Substitutions in a nanobody against ferrous iron transport protein A

The target is ferrous iron transport protein A from Eubacteriales: MKENLHATKKANALCDLKKGQFGCVNGLDSSEGMNRRLQDIGLIEGTTVECVQLSPGGELAAYLVRGAVMALRTEDAAKVYINKM

The starting nanobody, numbered sequentially along its chain: QVQLQESGGGLVQPGGSLRLSCAASGRTPSKYIVSWFRQAPGKEREFVAVADWFQGIIFYADSVQGRFTVSRDDAKNTVYLQMNSLKPEDTAVYYCAIFIFDGGSSARTYWGQGTQVTVSS

Co-folded model of the target and the binder:
């Protein structure tokens, strides 16, 4: 496999957003059940997401998705791929 | 359908405390996410707090961390926002919103009407 695959993962996940930054969802790479839950709440391709707060320890963040706020652990947010806006 | 009504707002001096209530009527499952927002006149609506009762995660905006606490009383179908050490900057209409995820395709966000909090000398 090409080493460029590692480079394409850099800085392109939901957890990479800082407070006030926006991203557009372009994929999910979690378990089937988790992906389904994330999709049900609106984390689907083309959806705009804003990071509205980061925890002090960096373990959690709150995201505004289609008018609802949800908190995600960093390991879960790392599996939501985005294009930074 | 769920209907939400905030209450408990009012006029309070700086340093004072208020407890806001967000009472839900209608069908409420045991698993939901509640958020609090506030909006001052002429300003954008601002995130205050989120409580994910499904995951047991509670998280606050930096501006209120350590002063505000979210809790709930399941018997009363009510969520609370305890606000301590209030500042004039906390003056706003406070809104609760509940995101209900029922495990199917019908996840929804419901908003309350708002309650005014005024912090002034």
């Amino acid at each position: 496999m090409k080493e460029n695959l590692h480079a394409t993962k850099k800085a392109n996940a939901l957890c990479d957003l800082k407070k006030g930054q926006f991203g557009c969802v372009n994929g999910l790479d979690s378990s089937e059940g988790m992906n389904r839950r994330l999709q049900d709440i609106g984390l689907i391709e083309g959806t705009t997401v804003e990071c509205v707060q980061l925890s002090p320890g960096g373990e959690l963040a709150a995201y505004l998705v289609r008018g609802a706020v949800m908190a995600l652990r960093t390991e879960d947010a790392a599996k939501v791929y985005i294009n930074k806006m | 359908q769920v209907q939400l009504q905030e209450s408990g707002g009012g006029l309070v001096q700086p340093g004072g405390s208020l407890r806001l209530s967000c009472a839900a009527s209608g069908r409420t499952p045991s698993k939901y996410i509640v958020s609090w927002f506030r909006q001052a006149p002429g300003k954008e609506r601002e995130f205050v707090a989120v409580a994910d009762w499904f995951q047991g995660i509670i998280f606050y905006a930096d501006s209120v961390q350590g002063r505000f606490t979210v809790s709930r009383d399941d018997a009363k179908n009510t969520v609370y926002l305890q606000m301590n050490s209030l500042k004039p900057e906390d003056t706003a209409v406070y809104y609760c919103a509940i995101f209900i995820f029922d495990g199917g395709s019908s996840a929804r966000t419901y908003w309350g009407q708002g309650t005014q909090v005024t912090v002034s000398s």

Every structure and binding effect here is a computed prediction rather than a laboratory measurement.

1. Binding to the target under Phe59Thr + Phe101Ile is predicted to be impaired. In the starting binder, Phe59 in CDR2 lies across target Gln53, Leu54, Ser55, Ala61 and Ala62, while Phe101 in CDR3 rests on target Asp40 and Ile41. With both rings gone, the binder cannot be placed reliably. Smaller side chains probably cover too little surface, though we cannot tell which loss matters more. The starting design remains the current lead.

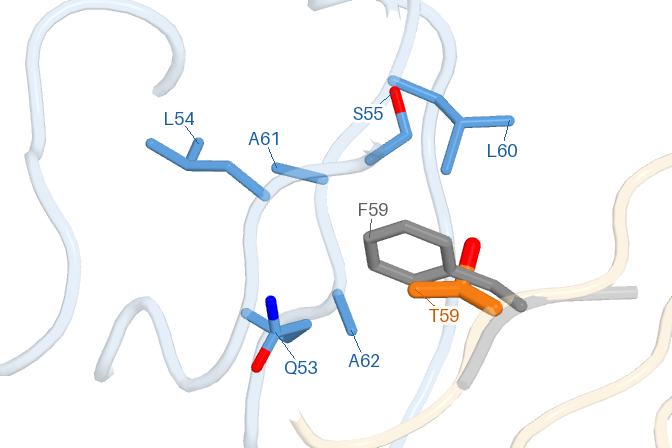
Phe59Thr beside target Gln53 to Ser55 and Leu60 to Ala62, with the old side chain gray, the new one orange and target residues blue. Each close-up shows one of several predicted models, with close polar atoms joined by dashes; a bond that most other predictions lack is treated as absent in the text.

2. Note that Thr28Ile + Phe99Leu is expected to strengthen the complex. Binder position 28 has no lasting contact before or after, and Leu99 in CDR3 meets target Ile41 and Ala68 as the ring did. The gains lie elsewhere: binder Ile33 reaches target Met70, and binder Ala107 settles against target Asp40, with a hydrogen bond between their backbones. Perhaps the smaller leucine lets the loop sit closer, but neither substitution is tested alone. Both enter the current lead.

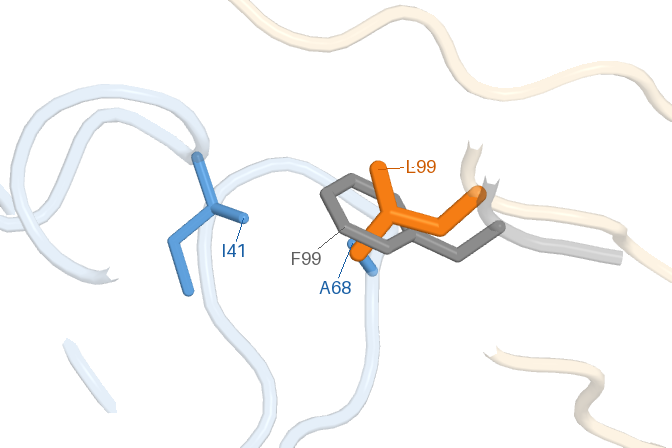
Phe99Leu with target Ile41 and Ala68.

3. Assuming the binder acquires Pro29Ser, the complex is predicted to be less stable. Neither residue at this CDR1 position steadily touches the target, yet binder Ile33 and Ala107 lose their packing against target Met70 and Asp40, respectively. Proline restricts the backbone, so it may help indirectly by shaping the loop. We keep Pro29.

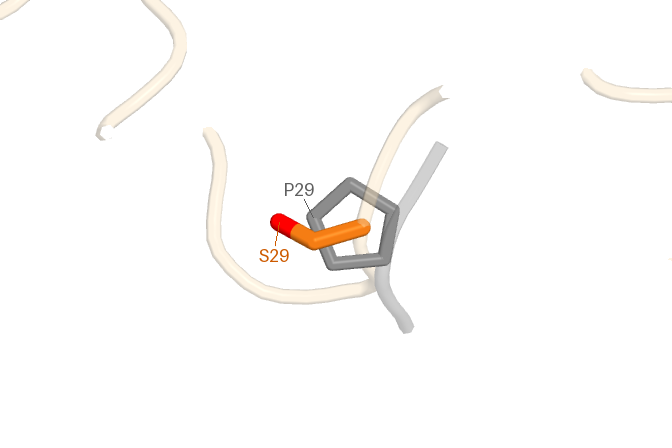
Pro29Ser, with no target residue near enough to draw.

4. Under Ser35Gly, predicted binding is essentially unaffected. Binder Ser35 only grazes target Val69, and glycine does the same, so the hydroxyl seems to contribute little. Binder Ile33 again leaves target Met70, which suggests that this loss alone does not explain the previous step. The current lead stands.

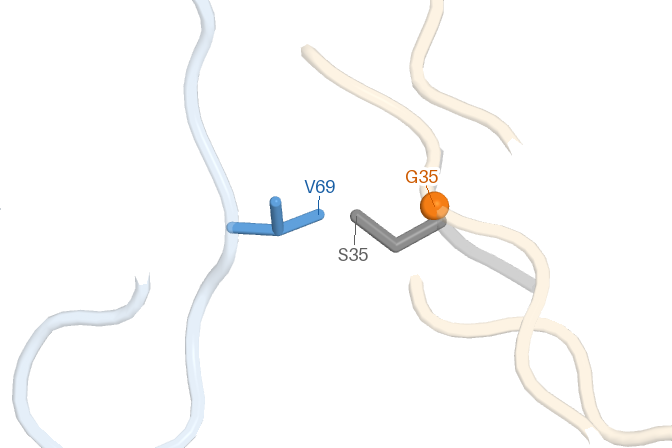
Ser35Gly with target Val69.

5. Binding to the target under Thr109Leu is predicted to be improved. In CDR3, Thr109 scarcely reaches target Ala68, whereas leucine lies against both Gly67 and Ala68. These small target residues probably leave room for a longer nonpolar side chain to bury more surface. Here the effect belongs to a single substitution, and Leu109 joins the current lead.

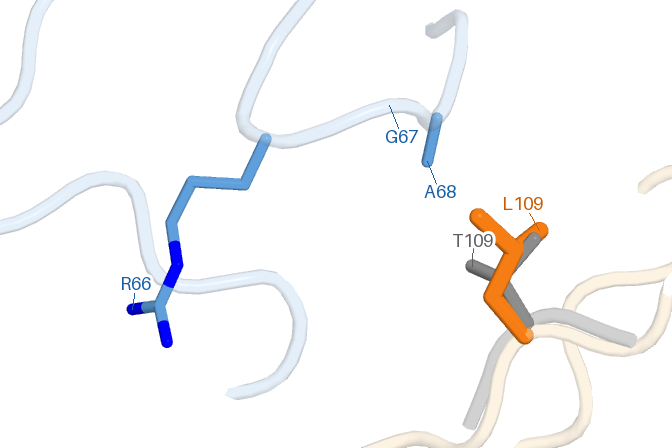
Thr109Leu with target Arg66, Gly67 and Ala68.

6. Note that Val50Ile + Ser106Arg is expected to leave the complex about unchanged. Binder Val50 in CDR2 touches target Val69, and isoleucine extends that contact to Met70 and Ala71. Binder position 106 only brushes target Asp40, even as arginine, and forms no salt bridge. A wider contact need not mean a better design, and we carry neither substitution forward.

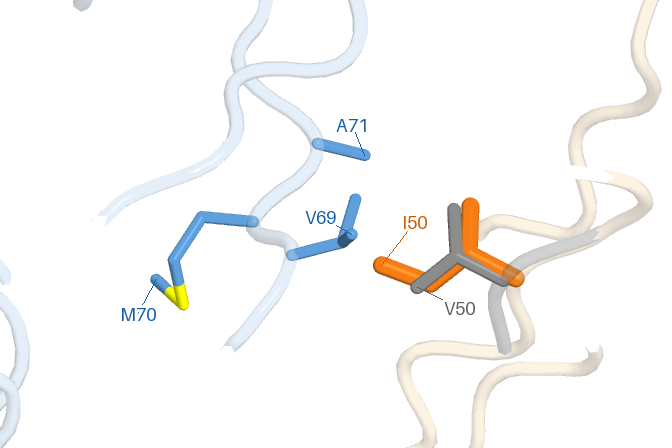
Val50Ile with target Val69, Met70 and Ala71.

7. Assuming the binder acquires Lys31Asp + Ile100Asn + Ala107Ser, the complex is predicted to be far less stable. The binder shifts on the target. Its residue 107 gives up the backbone hydrogen bond and packing with target Asp40, and meets target Arg37 instead. Binder position 31, previously free, bonds through its backbone to target Arg73, while position 100 stays out of contact. Other contacts form, but binder Val50 leaves target Val69 and binder Phe54 leaves target Arg37. The rearrangement may be the cost, although we cannot assign it to one substitution. The current lead stands.

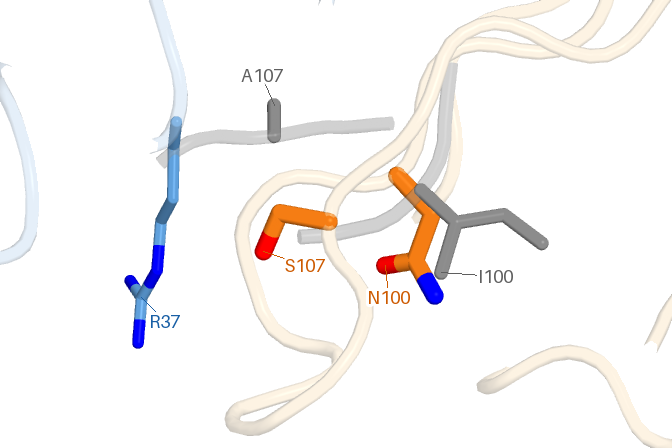
Ala107Ser and Ile100Asn with target Arg37, the old binder laid onto the new pose.

8. Under Leu99Ile + Ala107Leu, predicted binding is far worse. Binder Ile99 keeps target Ala68 but loses Ile41. Binder Leu107 touches target Asp40 and Ile41, but without the backbone hydrogen bond that alanine made to Asp40. Earlier branching at 99 or added bulk at 107 may unseat CDR3. We retain Leu99 and Ala107.

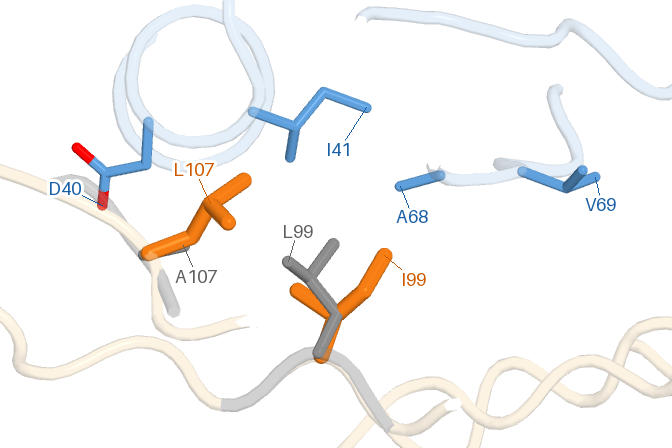
Leu99Ile and Ala107Leu with target Asp40, Ile41, Ala68 and Val69.

9. Binding to the target under Ile33Thr + Ile57Leu + Leu109Arg is predicted to be severely impaired. Binder Thr33 loses target Met70 and merely skims Val69, while binder Leu57 keeps target Leu60 but loses Arg73. Binder Arg109 trades the packing on target Gly67 and Ala68 for a hydrogen bond to the backbone of target Ile41, and brings its positive charge close to target Arg66. Repulsion and lost nonpolar contact could both contribute. None is kept.

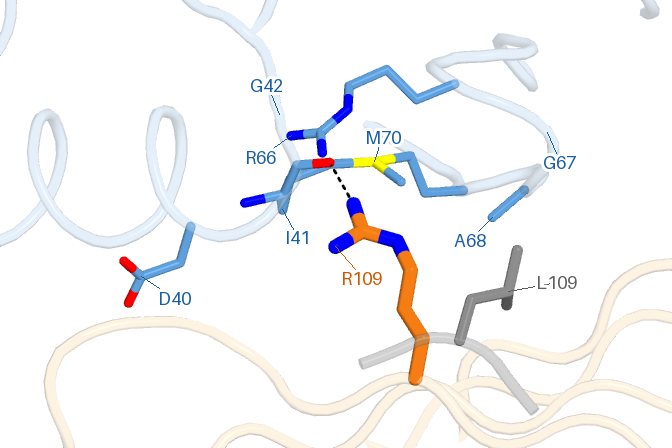
Leu109Arg with target residues including Ile41, Arg66, Gly67 and Ala68.

10. Note that Phe54Leu + Ile57Asp + Ser106Gly is expected to weaken the complex greatly. Binder Leu54 still meets target Arg37, and position 106 still only brushes target Asp40. Binder Asp57 keeps target Leu60 and replaces packing against target Arg73 with a salt bridge. Nearby, binder Gln55 loses its hydrogen bond to the backbone of target Ala71. One possibility is that the salt bridge fails to repay the cost of stripping water from a carboxylate beside leucine. The current lead is unchanged.

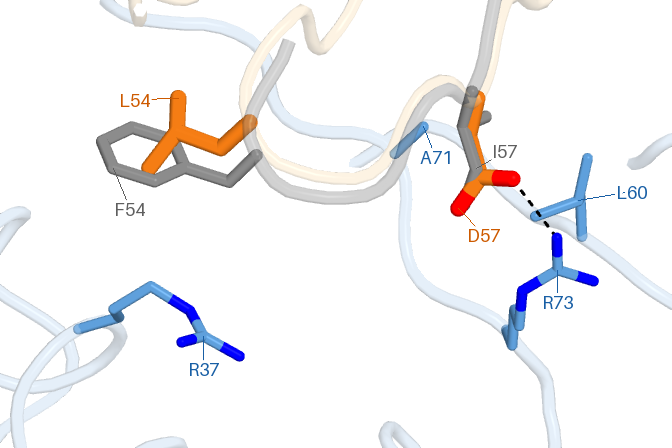
Ile57Asp and Phe54Leu with target Arg37, Leu60, Ala71 and Arg73.

11. Assuming the binder acquires Gly104Arg, the modelled complex is about as stable as before. This CDR3 glycine lightly touches target Asp40, and arginine finds no steady partner at all. It probably points into solvent, where its charge does little. We stay with Gly104.

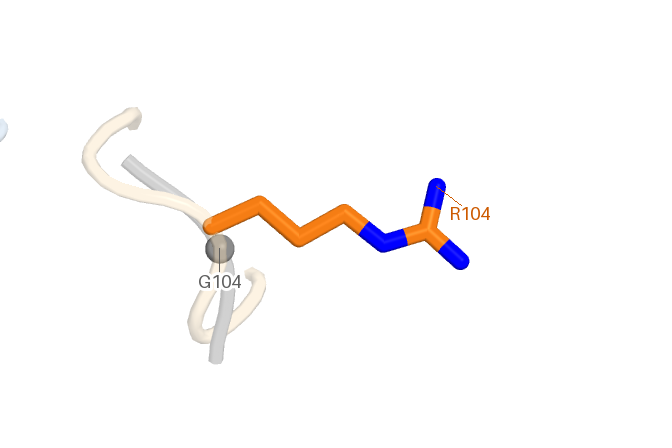
Gly104Arg, with no target residue near enough to draw.

12. Under Gln55Ser, predicted binding is worse. Binder Gln55 in CDR2 leans on target Met34 and hydrogen bonds to the backbone of target Ala71, and serine does neither. Although also polar, it seems too short to span the gap. Gln55 stays.

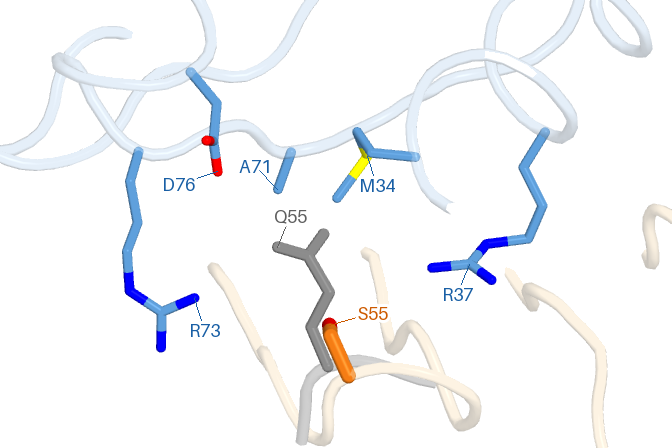
Gln55Ser with target Met34, Arg37, Ala71, Arg73 and Asp76.

13. Binding to the target under Lys31Asp + Ile100Asn + Gly103Arg is predicted to be improved. Where binder Lys31 had no partner, Asp31 makes a salt bridge and a backbone hydrogen bond to Arg37, on a target helix. Binder Asp52 pairs with the same arginine, and binder Gln55 and Ile57 gain contacts with target Arg73 and Ala71, respectively. A few packing contacts lapse, and binder positions 100 and 103 remain without steady partners. Charge pairing is a plausible explanation, but step 7 contains the same first two substitutions, so their value evidently depends on whether Ala107Ser or Gly103Arg accompanies them. All three of this step's substitutions enter the current lead.

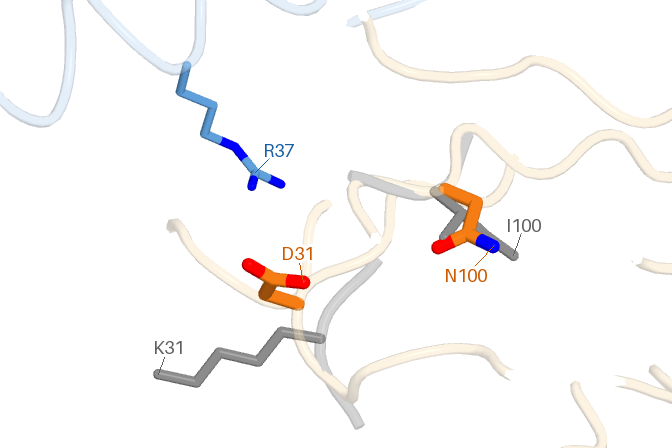
Lys31Asp and Ile100Asn with target Arg37.

14. Note that Ile33Glu + Val50Phe + Ser105Val is expected to weaken the complex sharply. Binder positions 33 and 105 make only glancing contacts before and after, while Phe50 spreads from target Val69 onto Met70 and Ala71. Binder Asp62 gains a salt bridge to target Lys19, but binder Asp31 loses its bonds to target Arg37 and binder Phe47 leaves target Ala62. The large ring, or a charge beside nonpolar target Val69 and Met70, may disturb the fit. We keep none of them.

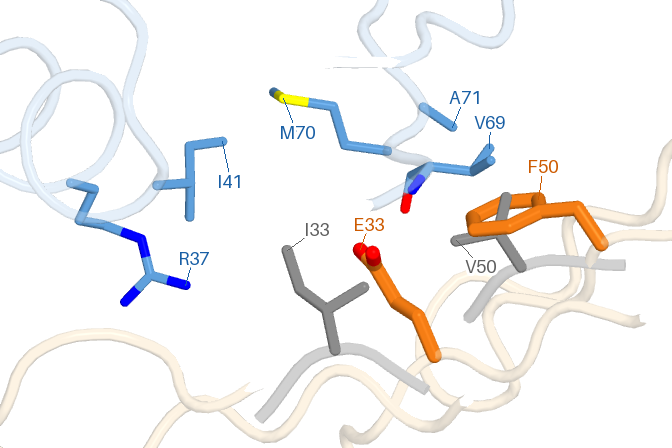
Val50Phe and Ile33Glu with target Arg37, Ile41, Val69, Met70 and Ala71.

15. Assuming the binder acquires Tyr32Pro + Phe54Tyr + Arg103Ser, the complex is predicted to be much less stable. The binder moves: position 32 loses its light touch on target Arg37, and position 54 leaves that arginine to graze target Arg73. Binder Ser103 gains a backbone hydrogen bond to target Arg37, but Asp31 loses its bonds there, and binder Val50 leaves target Val69. This step alone cannot tell us which substitution causes the move. The current lead stands.

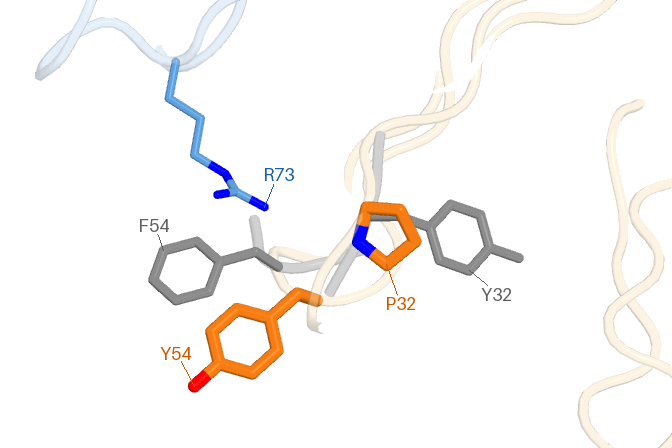
Phe54Tyr and Tyr32Pro with target Arg73, the old binder laid onto the new pose.

16. Under Phe54Tyr alone, predicted binding is far worse. The binder again shifts, its ring moving from target Arg37 to Arg73. Binder Asp31 follows, losing its salt bridge, and binder Val50 again leaves target Val69. One added hydroxyl thus reproduces much of the previous step, perhaps because it cannot be accommodated where phenylalanine sits. We retain Phe54.

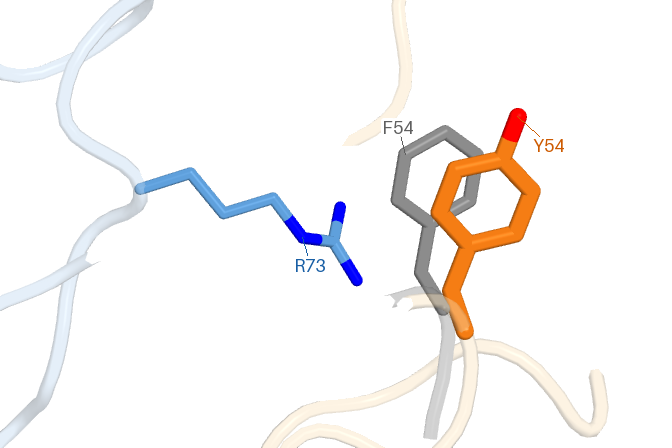
Phe54Tyr with target Arg73, the old binder laid onto the new pose.

17. Binding to the target under Ser35Gln is predicted to be roughly preserved. Where serine hardly reaches target Val69, glutamine contacts target Ala68 and Val69 and hydrogen bonds to the latter's backbone. The contacts do not explain why this brings no clear gain. Ser35 remains.

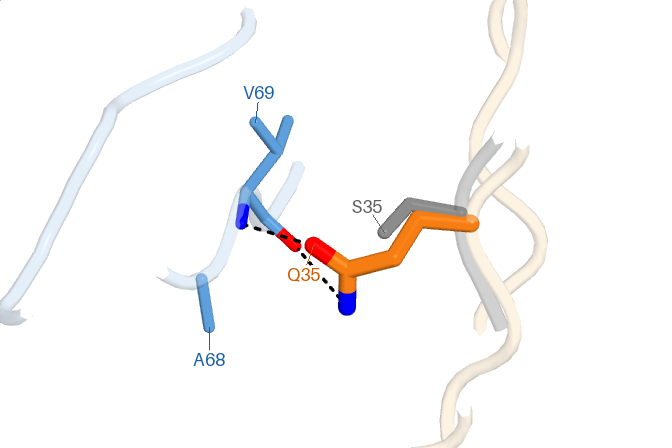
Ser35Gln with target Ala68 and Val69.

The best design overall comes from step 13 and is predicted to bind far better than the start. It carries Thr28Ile + Lys31Asp + Phe99Leu + Ile100Asn + Gly103Arg + Thr109Leu, and its interface is modelled with confidence.

Its sequence is: QVQLQESGGGLVQPGGSLRLSCAASGRIPSDYIVSWFRQAPGKEREFVAVADWFQGIIFYADSVQGRFTVSRDDAKNTVYLQMNSLKPEDTAVYYCAILNFDRGSSARLYWGQGTQVTVSS

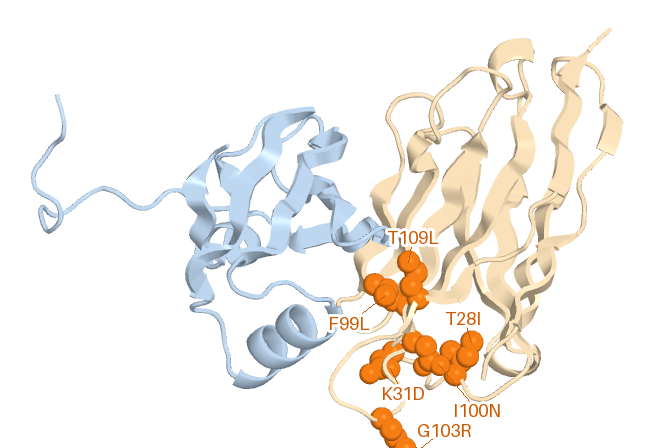
The whole final complex, with the target pale blue, the binder pale orange and side chains that differ from the start as orange spheres.

So what does this target want? Along its strands, the predictions favor nonpolar cover. Binder Phe37, Phe47 and Val50 gather around target Val69, binder Phe59 and Ile57 cover the surface around target Leu60, and binder Leu99 and Leu109 meet target Ala68. Leucine at 109 is the one gain shown in isolation. Hydrogen bonds complete this patch, from binder Tyr60 and Asp62 to target Gln53, and from the long side chain of binder Gln55 to the backbone of target Ala71.

On the helical side, the predictions favor surrounding target Arg37 with acidic residues at binder positions 31 and 52 and phenylalanine at 54. They also favor keeping binder Phe101 over target Arg37, Asp40 and Ile41, and a small alanine at binder position 107, its backbone bonded to target Asp40.

In the binder, they argue against tyrosine at 54 and serine at 29 or 55. More tentatively, since these come only in combinations, they disfavor shrinking the rings at 59 and 101, replacing Ala107, putting a ring at 50, and placing negative charge at 33 or 57 or positive charge at 109.